# Reading an Interface One Substitution at a Time: Binders for Immunity Protein 50

The target is immunity protein 50 of a polymorphic toxin system, from *Actinoplanes*.

Target sequence: MTGWTQALGNPEGILAVYGGEPPELAAVHVHEVTLHRDGPSLTVTVDLPVFPARPPAKWVRERYDVVQIQLRFFGLTDVELRGFGTDPMADIVLSPGDPVRVEIVSPVLTLTASAGFVDVAGISAYQAAGSR

Starting binder, 94 residues: MKIKMIVKPKKKSNNFEEKVYKALHKVFKDYPGIAFNSEEDEDKLIIYLNFPKKYSKKKIKSILKELKEELKDIADVEFELNENEAYFIPYEKD

Predicted starting complex, target first:
Amino acid sequence: MTGWTQALGNPEGILAVYGGEPPELAAVHVHEVTLHRDGPSLTVTVDLPVFPARPPAKWVRERYDVVQIQLRFFGLTDVELRGFGTDPMADIVLSPGDPVRVEIVSPVLTLTASAGFVDVAGISAYQAAGSR
Amino acid sequence: MKIKMIVKPKKKSNNFEEKVYKALHKVFKDYPGIAFNSEEDEDKLIIYLNFPKKYSKKKIKSILKELKEELKDIADVEFELNENEAYFIPYEKD
């Protein structure tokens, strides 16, 4: 059971990228945490730890080697963020339910929040600096 | 089938993107397997839709009409074939 995708309202896209088995959100790079007054909502931007075995053809042509996603939490009701850092490595737990809950835990940053629902709003890829 | 959905707000709204996502979920609950993601482009929200092969062109057009109707009070909605793959749901297998 992949766990975190069961909490998503729209799991189809990320499941398709990974052939039904996306990686765990363990030791992932957290690039951004954005609180939006509108909603209110929360966006968490993360790099996934594993590139898909059968990537889209465009990603092969462009020599991308990192997948990045944006998790968008809508109907935000409870948020705590402690800490600060550049690109912290964290474990992320998404818990399905009403509300949906997220816990992001790293040595330098912790975030917990409750939301009405969570979707993968963005799926993209890039070539990491210094690769190839 | 890949469709680009261009969503332009008619009026200011505190929760416009949430309303759009809720509309997507409301319509798609009856039509399994439709993938989507989004991006912002200036004053518009762009939704990339990917329909599984089991949906005919006629059925897809009907679903797109439902989306437009669901959002008619808050947005002007246009649809086009998605030619930009940079921010997009991955290709279906042949």

Every structure and every binding outcome described here was computed; none was measured in a laboratory.

## Strand 2 and the C-terminal loop

Trial 1 made the substitution A35S in the starting design. The binder with A35S was predicted to bind the target less avidly than the starting design, which therefore remained the best design so far. Residue 35 sits in the binder's strand 2, where Ala35 lay against the target's Glu12. Ser35 kept that contact, but the neighboring Phe36 lost its backbone hydrogen bond to the target's Asn10. Swapping a small nonpolar side chain for a small polar one brought no new contact in return, which may be why the change did not pay.

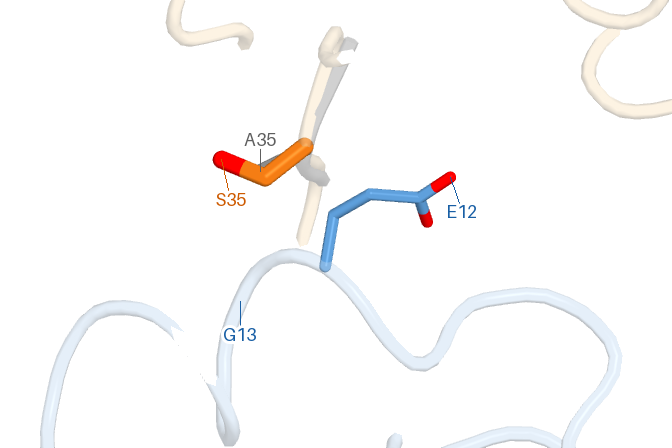
Close-up of A35S, with the old side chain in gray, the new one in orange and the target's Glu12 and Gly13 in blue. Dashes in these pictures mark polar contacts in a single prediction; a bond that most other predictions lack is treated as absent in the text.

Trial 2 combined S38F/P90I, again in the starting design. As a result of S38F/P90I, predicted affinity decreased, and the starting design was kept. Ser38, in strand 2, shared a backbone-to-backbone hydrogen bond with the target's Ala121. Phe38 kept it and added side-chain contact with Ala121. In the C-terminal loop, Pro90 had rested on the target's Val17 and Pro56, and Ile90 held no lasting contact. The whole binder also shifted: Asn15 gained a hydrogen bond to the backbone of the target's Gly39, while Glu85 lost its contact with Lys58. The lost Pro90 contacts may have mattered, but the two substitutions were never separated.

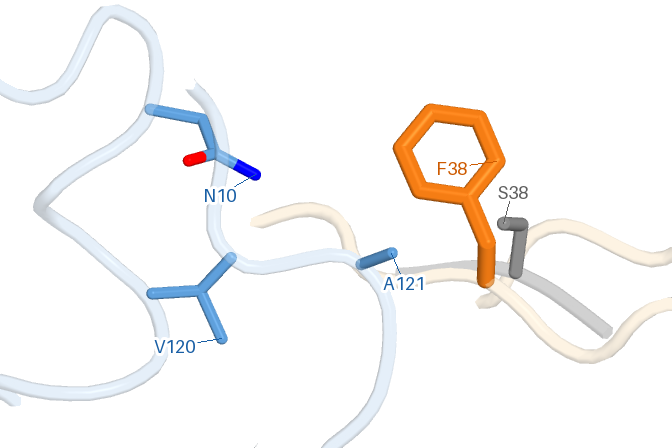
Close-up of S38F, with the target's Asn10, Val120 and Ala121.

## The start of helix 1

Trial 3 combined E18Q/Y91L. There was reason to expect that E18Q/Y91L made binding to the target stronger, so this binder became the best design so far. Glu18, near the start of helix 1, had lain against the target's Phe74 and Phe117. Gln18 kept Phe74, gave up Phe117, and reached the loop residues instead: its side chain hydrogen-bonded to the backbones of the target's Gly39 and Gly75, and its own backbone hydrogen-bonded to Asp38. Asn15 also gained contact with Gly39, including a hydrogen bond to its backbone, while Glu85 lost Lys58. In the C-terminal loop, Tyr91 had no lasting contact, and Leu91 only grazed the target's Glu12 and Ala16. A neutral amide probably suited the polar surroundings of Asp38 better than a negative charge, though this trial alone could not credit either substitution.

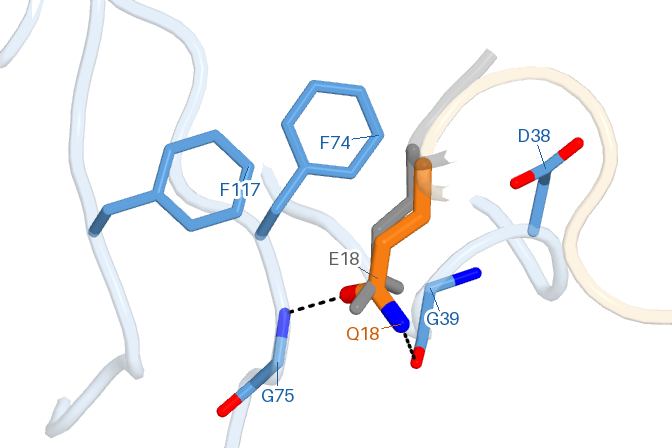
Close-up of E18Q, with the target's Asp38, Gly39, Phe74, Gly75 and Phe117.

Trial 4 made the reverse substitution, Q18E, while keeping Leu91. The binder with Q18E was predicted to bind the target less avidly than the best design so far, which was retained. Glu18 went back to Phe74 and Phe117 and lost the hydrogen bonds to Asp38, Gly39 and Gly75. The binder shifted, and its neighbors lost hydrogen bonds too: Asn15 to the backbone of Gly39, and the backbones of Phe16 and Glu17 to Asp38. Because only residue 18 changed, this trial suggests that Gln18 itself helped in this version of the binder. It says nothing about whether Leu91 did.

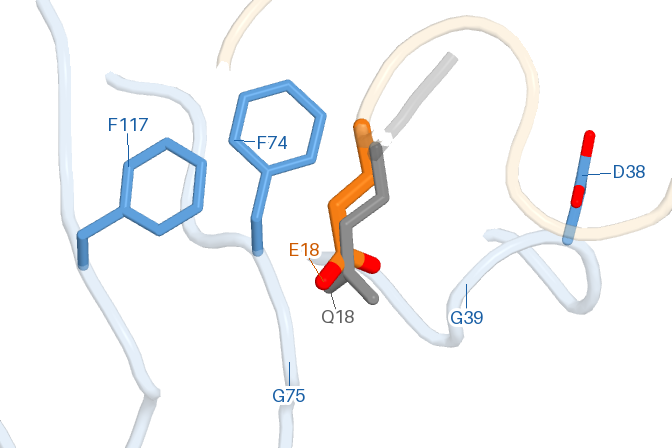
Close-up of Q18E, with the target's Asp38, Gly39, Phe74, Gly75 and Phe117.

## The tail of the binder

Trial 5 made the substitution L91F. As a result of L91F, predicted affinity held, and the design with Leu91 was carried forward. Leu91 had only grazed the target's Glu12 and Ala16, and Phe91 made no lasting contact at all. Nearby, Ile89 gained contact with the target's Val17. With so little resting on residue 91 beforehand, a larger aromatic side chain probably had little to disturb.

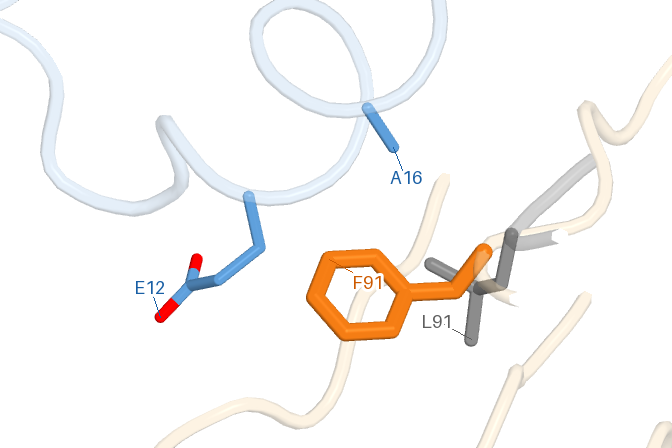
Close-up of L91F, with the target's Glu12 and Ala16.

Trial 6 made the substitution K93R. There was reason to expect that K93R made binding to the target neither stronger nor weaker, and the best design so far was unchanged. Lys93, near the end of the chain, only brushed the target's Arg54, and Arg93 did the same. Ile89 lost its contact with Ile123. Both side chains carry a positive charge and sat at the margin of the interface, which likely explains the even result.

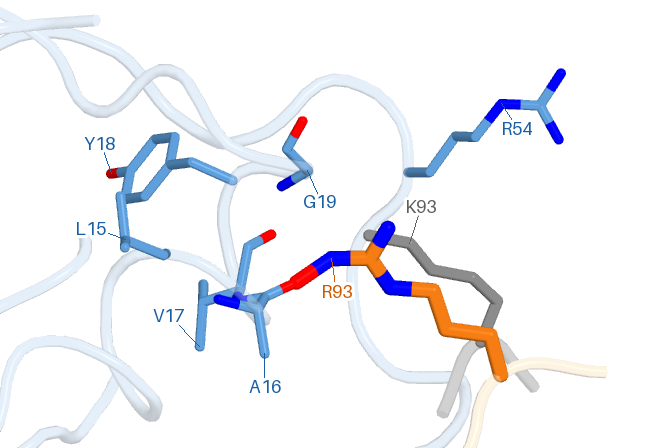
Close-up of K93R, with the target's Leu15, Ala16, Val17, Tyr18, Gly19 and Arg54.

## Strand 2 against target residues 121 to 123

Trial 7 made the substitution N37T. The binder with N37T was predicted to bind the target more avidly than the best design so far, and it took over that place. Asn37, in strand 2, had made only slight contact with the target's Ala121 and Gly122. Thr37 settled firmly against both and reached Ile123 as well, while His25 lost its contact with Asp119. Threonine is less polar than asparagine, which probably suits a surface made of alanine, glycine and isoleucine.

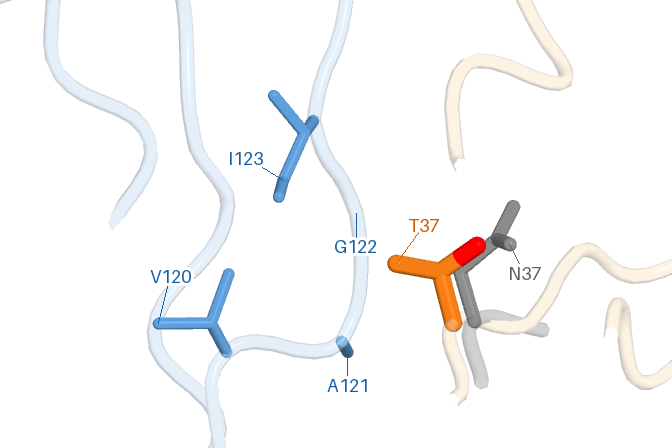
Close-up of N37T, with the target's Val120, Ala121, Gly122 and Ile123.

Trial 8 combined S38A/Y87H/F88L/P90A. As a result of S38A/Y87H/F88L/P90A, predicted affinity decreased, and the Thr37 design was kept. Ala38 preserved the backbone hydrogen bond with Ala121. The C-terminal loop fared differently: Tyr87 had lain against the target's Pro56, whereas His87 only grazed Ile123; Phe88 had lain against Gly13, and Leu88 found nothing lasting. Residue 90 made only slight contact either way, with Ile123 as proline and Val17 as alanine. Elsewhere, Gln18 lost its backbone hydrogen bond to Asp38 and its contact with Gly39, while Asn15, His25 and Ile89 each gained a contact. Losing two aromatic side chains from the loop may have contributed, but no single substitution can be blamed.

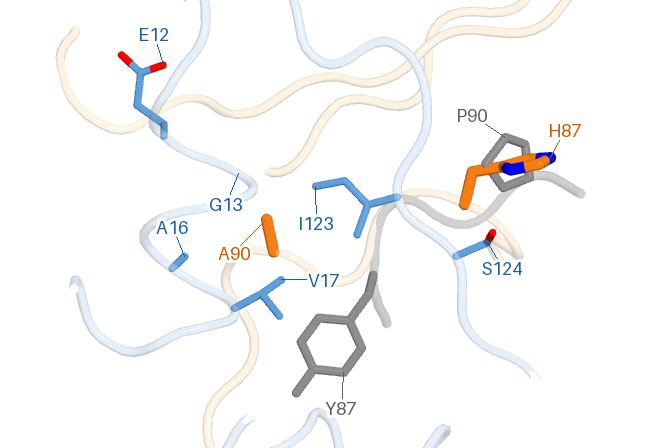
Close-up of P90A and Y87H, with the old binder laid onto the new pose and the target's Glu12, Gly13, Ala16, Val17, Ile123 and Ser124.

## Helix 1 and strand 2 revisited

Trial 9 repeated Q18E, now alongside Thr37. There was reason to expect that Q18E made binding to the target neither stronger nor weaker, so Gln18 stayed in the best design so far. Glu18 again gave up the hydrogen bonds to Asp38, Gly39 and Gly75 for contact with Phe74 and Phe117. This time Asn14 gained a backbone-to-backbone hydrogen bond with Gly39, and the backbone of Asn15 gained one to Asp38. These may have made up for what was lost, including Asn15's side-chain hydrogen bond to Gly39. The value of Gln18 thus appeared to depend on the rest of the binder.

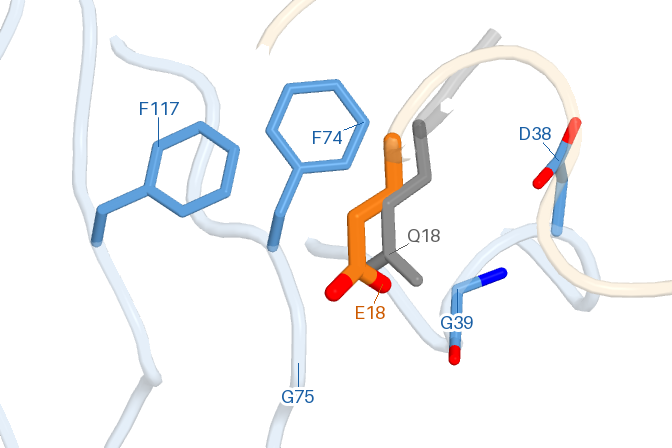
Close-up of Q18E in the later design, with the target's Asp38, Gly39, Phe74, Gly75 and Phe117.

Trial 10 combined A35Y/F36L/Y87F/E92Q. The binder with A35Y/F36L/Y87F/E92Q was predicted to bind the target far less avidly than the best design so far, which stood. Before the change, Ala35 touched Glu12, Phe36 lay against Asn10 and hydrogen-bonded to it through its backbone, Tyr87 met Pro56, and Glu92 only grazed Lys58. Afterward, the model gave no trustworthy placement of the binder, so the new contacts could not be read. The much larger tyrosine at position 35 may have been hard to fit, but four changes came together.

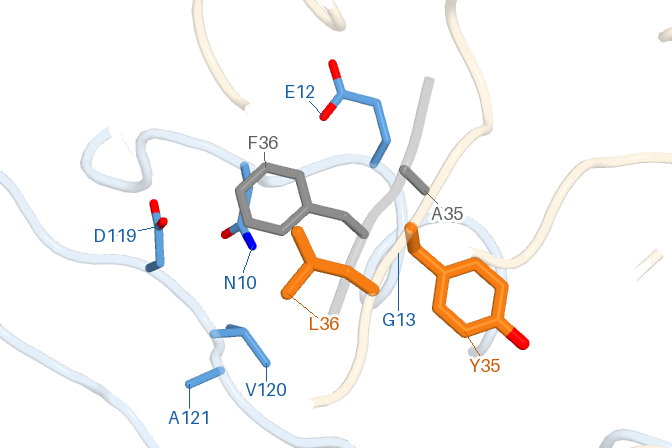
Close-up of F36L and A35Y, with the target's Asn10, Glu12, Gly13, Asp119, Val120 and Ala121.

Trial 11 combined F36L/T37N. As a result of F36L/T37N, predicted affinity decreased sharply, and the best design so far was kept. Leu36 lost the backbone hydrogen bond to Asn10 and only grazed Asn10 and Val120. Asn37 slipped back to slight contact with Ala121 and Gly122. Asn14 gained a hydrogen bond to the target's Arg37, without rescuing the result. T37N alone would simply have undone trial 7, a smaller step, so F36L probably added to the loss; leucine lacks phenylalanine's broad aromatic ring.

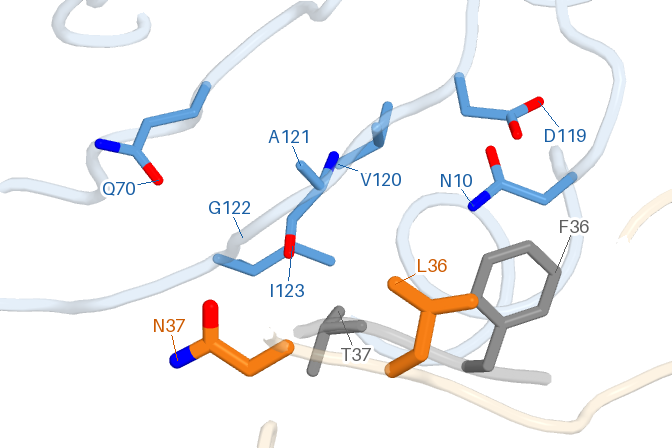
Close-up of T37N and F36L, with the target's Asn10, Gln70, Asp119, Val120, Ala121, Gly122 and Ile123.

## From the tail back to helix 1

Trial 12 repeated K93R, now alongside Thr37. There was reason to expect that K93R made binding to the target neither stronger nor weaker, and Lys93 stayed for the time being. Neither side chain held a lasting contact with the target. A swap that preserves charge, at a position outside the working interface, would likely change little.

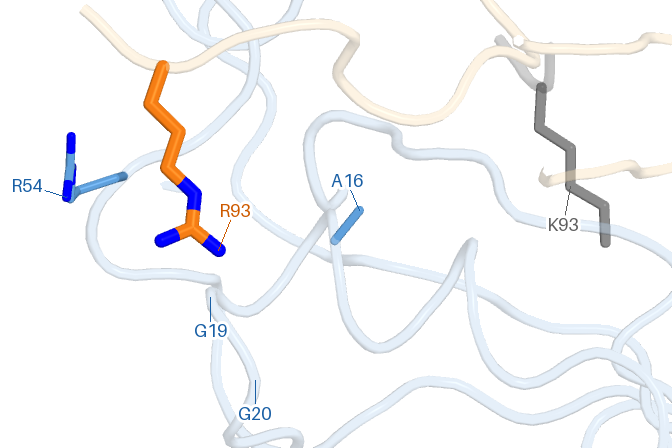
Close-up of K93R in the later design, with the old binder laid onto the new pose and the target's Ala16, Gly19, Gly20 and Arg54.

Trial 13 combined E17V/H25W/T37V/D94L. The binder with E17V/H25W/T37V/D94L was predicted to bind the target far less avidly than the best design so far, which was retained. In helix 1, Glu17 formed a salt bridge with the target's Arg72 and touched Phe74, yet it also sat close to Asp38, a like charge. His25 hydrogen-bonded to Asp119 and lay against Gly9 and Phe117. Thr37 held its place on residues 121 to 123, and Asp94 touched nothing lasting. No reliable placement was modeled for the new binder. Tryptophan is much bulkier than histidine and may not have fitted at position 25, but the trial cannot isolate it.

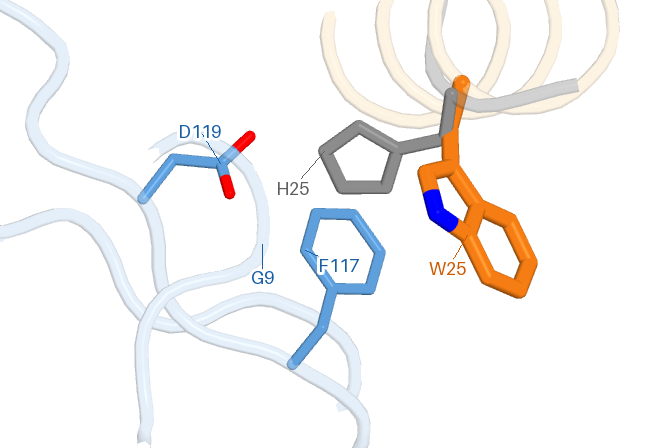
Close-up of H25W, with the variant laid onto the earlier design's pose and the target's Gly9, Phe117 and Asp119.

Trial 14 combined E17Q/H25N/F88S/E92W. As a result of E17Q/H25N/F88S/E92W, predicted affinity decreased sharply, and the best design so far again stood. Glu17 and His25 had the roles just described, Phe88 lay against Gly13, and Glu92 only grazed Lys58. Once more the model could not place the binder dependably. Asparagine is polar like histidine but smaller and not aromatic, so it may have filled the space beside Phe117 less well; the other three changes remain equally open to suspicion.

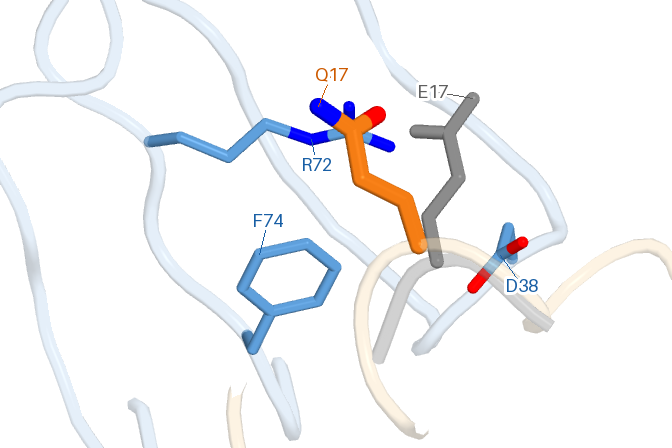
Close-up of E17Q, with the variant laid onto the earlier design's pose and the target's Asp38, Arg72 and Phe74.

## Helix 1 and the C-terminal loop together

Trial 15 combined K22L/F88D/L91F/K93R. There was reason to expect that K22L/F88D/L91F/K93R made binding to the target stronger, and this binder became the best design so far. In helix 1, Leu22 lay against the target's Phe117, as Lys22 had. In the loop, Phe88 gave up Gly13, and Asp88 formed a salt bridge with Lys58. Phe91 took up contact with Gly13, where Leu91 had held nothing lasting, and Arg93 remained without lasting contact. The new pairing of opposite charges is a plausible source of the gain. L91F and K93R had each been neutral alone in earlier versions, but K22L and F88D were never tested singly.

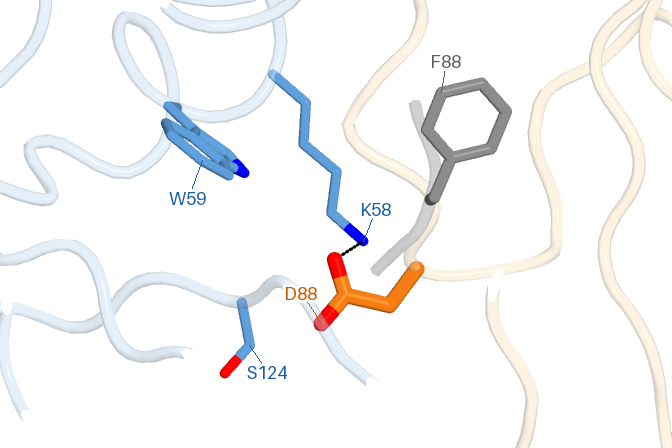
Close-up of F88D, with the old binder laid onto the new pose and the target's Lys58, Trp59 and Ser124.

Trial 16 made the substitution E17G. The binder with E17G was predicted to bind the target about as avidly as the best design so far, which kept its Glu17. Gly17 retained the backbone hydrogen bond to Asp38 but lost the salt bridge with Arg72 and the contact with Phe74. Phe16 lost its own backbone hydrogen bond to Asp38. Removing a negative charge from beside Asp38 may have offset the lost salt bridge.

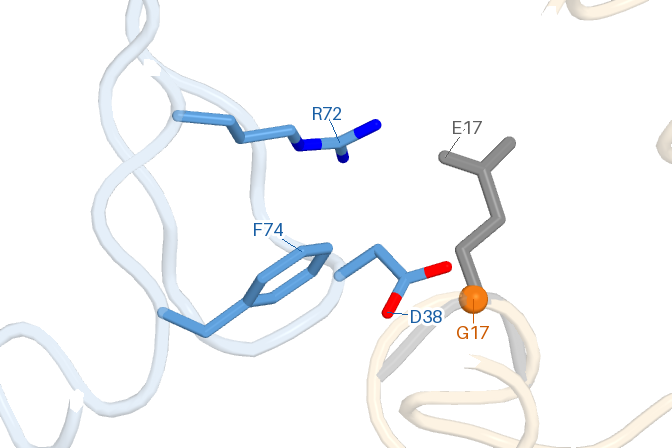
Close-up of E17G, with the target's Asp38, Arg72 and Phe74.

## The center of strand 2

Trial 17 combined L22I/F36G. As a result of L22I/F36G, predicted affinity decreased sharply, and the trial 15 binder was kept. Leu22 had lain against Phe117, and Phe36 against Asn10 with a backbone hydrogen bond to it. The model found no dependable placement for the new binder. Isoleucine resembles leucine in size and polarity, whereas glycine removes the aromatic side chain altogether, so F36G was the likelier cause, though not a proven one.

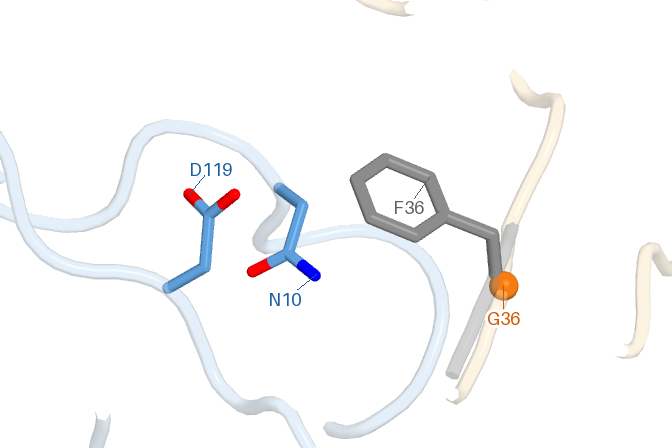
Close-up of F36G, with the variant laid onto the earlier design's pose and the target's Asn10 and Asp119.

The best design overall was therefore the binder from trial 15, carrying E18Q/K22L/N37T/F88D/Y91F/K93R relative to the start. It was predicted to bind far more strongly than the starting design.

Final binder: MKIKMIVKPKKKSNNFEQKVYLALHKVFKDYPGIAFTSEEDEDKLIIYLNFPKKYSKKKIKSILKELKEELKDIADVEFELNENEAYDIPFERD

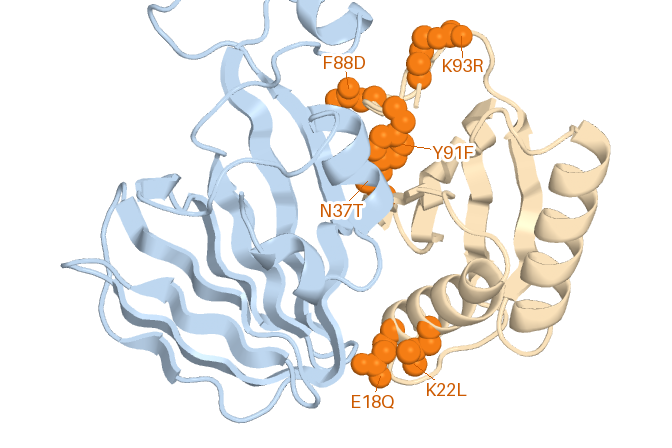
The whole final complex, with the target in pale blue, the binder in pale orange and the side chains that differ from the start as orange spheres.

## What this target wants from a binder

The predictions favor a binder that meets the target with helix 1, strand 2 and the C-terminal loop.

In strand 2, they favor phenylalanine at position 36, beside the target's Asn10: both leucine and glycine appeared in sharply weakened binders, always with other changes. Position 37 gives the cleanest lesson, since threonine against Ala121, Gly122 and Ile123 was preferred to asparagine in a single-substitution trial. Position 35 is best left as alanine; serine alone was unfavorable, and tyrosine appeared only in a failed combination.

In helix 1, glutamine at position 18 is a sound choice near Asp38 and Gly39, though its advantage over glutamate vanished in one later version. Glu17 pairs with Arg72 but appears dispensable, since glycine did equally well. His25, which meets Asp119 and Phe117, is worth keeping, with the caution that it was only ever changed in groups. Leucine at position 22 suits Phe117, although its separate contribution is unknown.

In the C-terminal loop, an acidic residue at position 88 can pair with the target's Lys58, and phenylalanine at 91 can reach Gly13; both arrived in the same improved combination. Pro90 is prudent to retain, because both replacements came in weakened binders, again alongside other changes. Position 93 accepts lysine or arginine and is a poor place to look for gains.

The main things to avoid are losing the aromatic ring at position 36, returning position 37 to asparagine, and changing several contact residues at once, which makes a failure hard to interpret.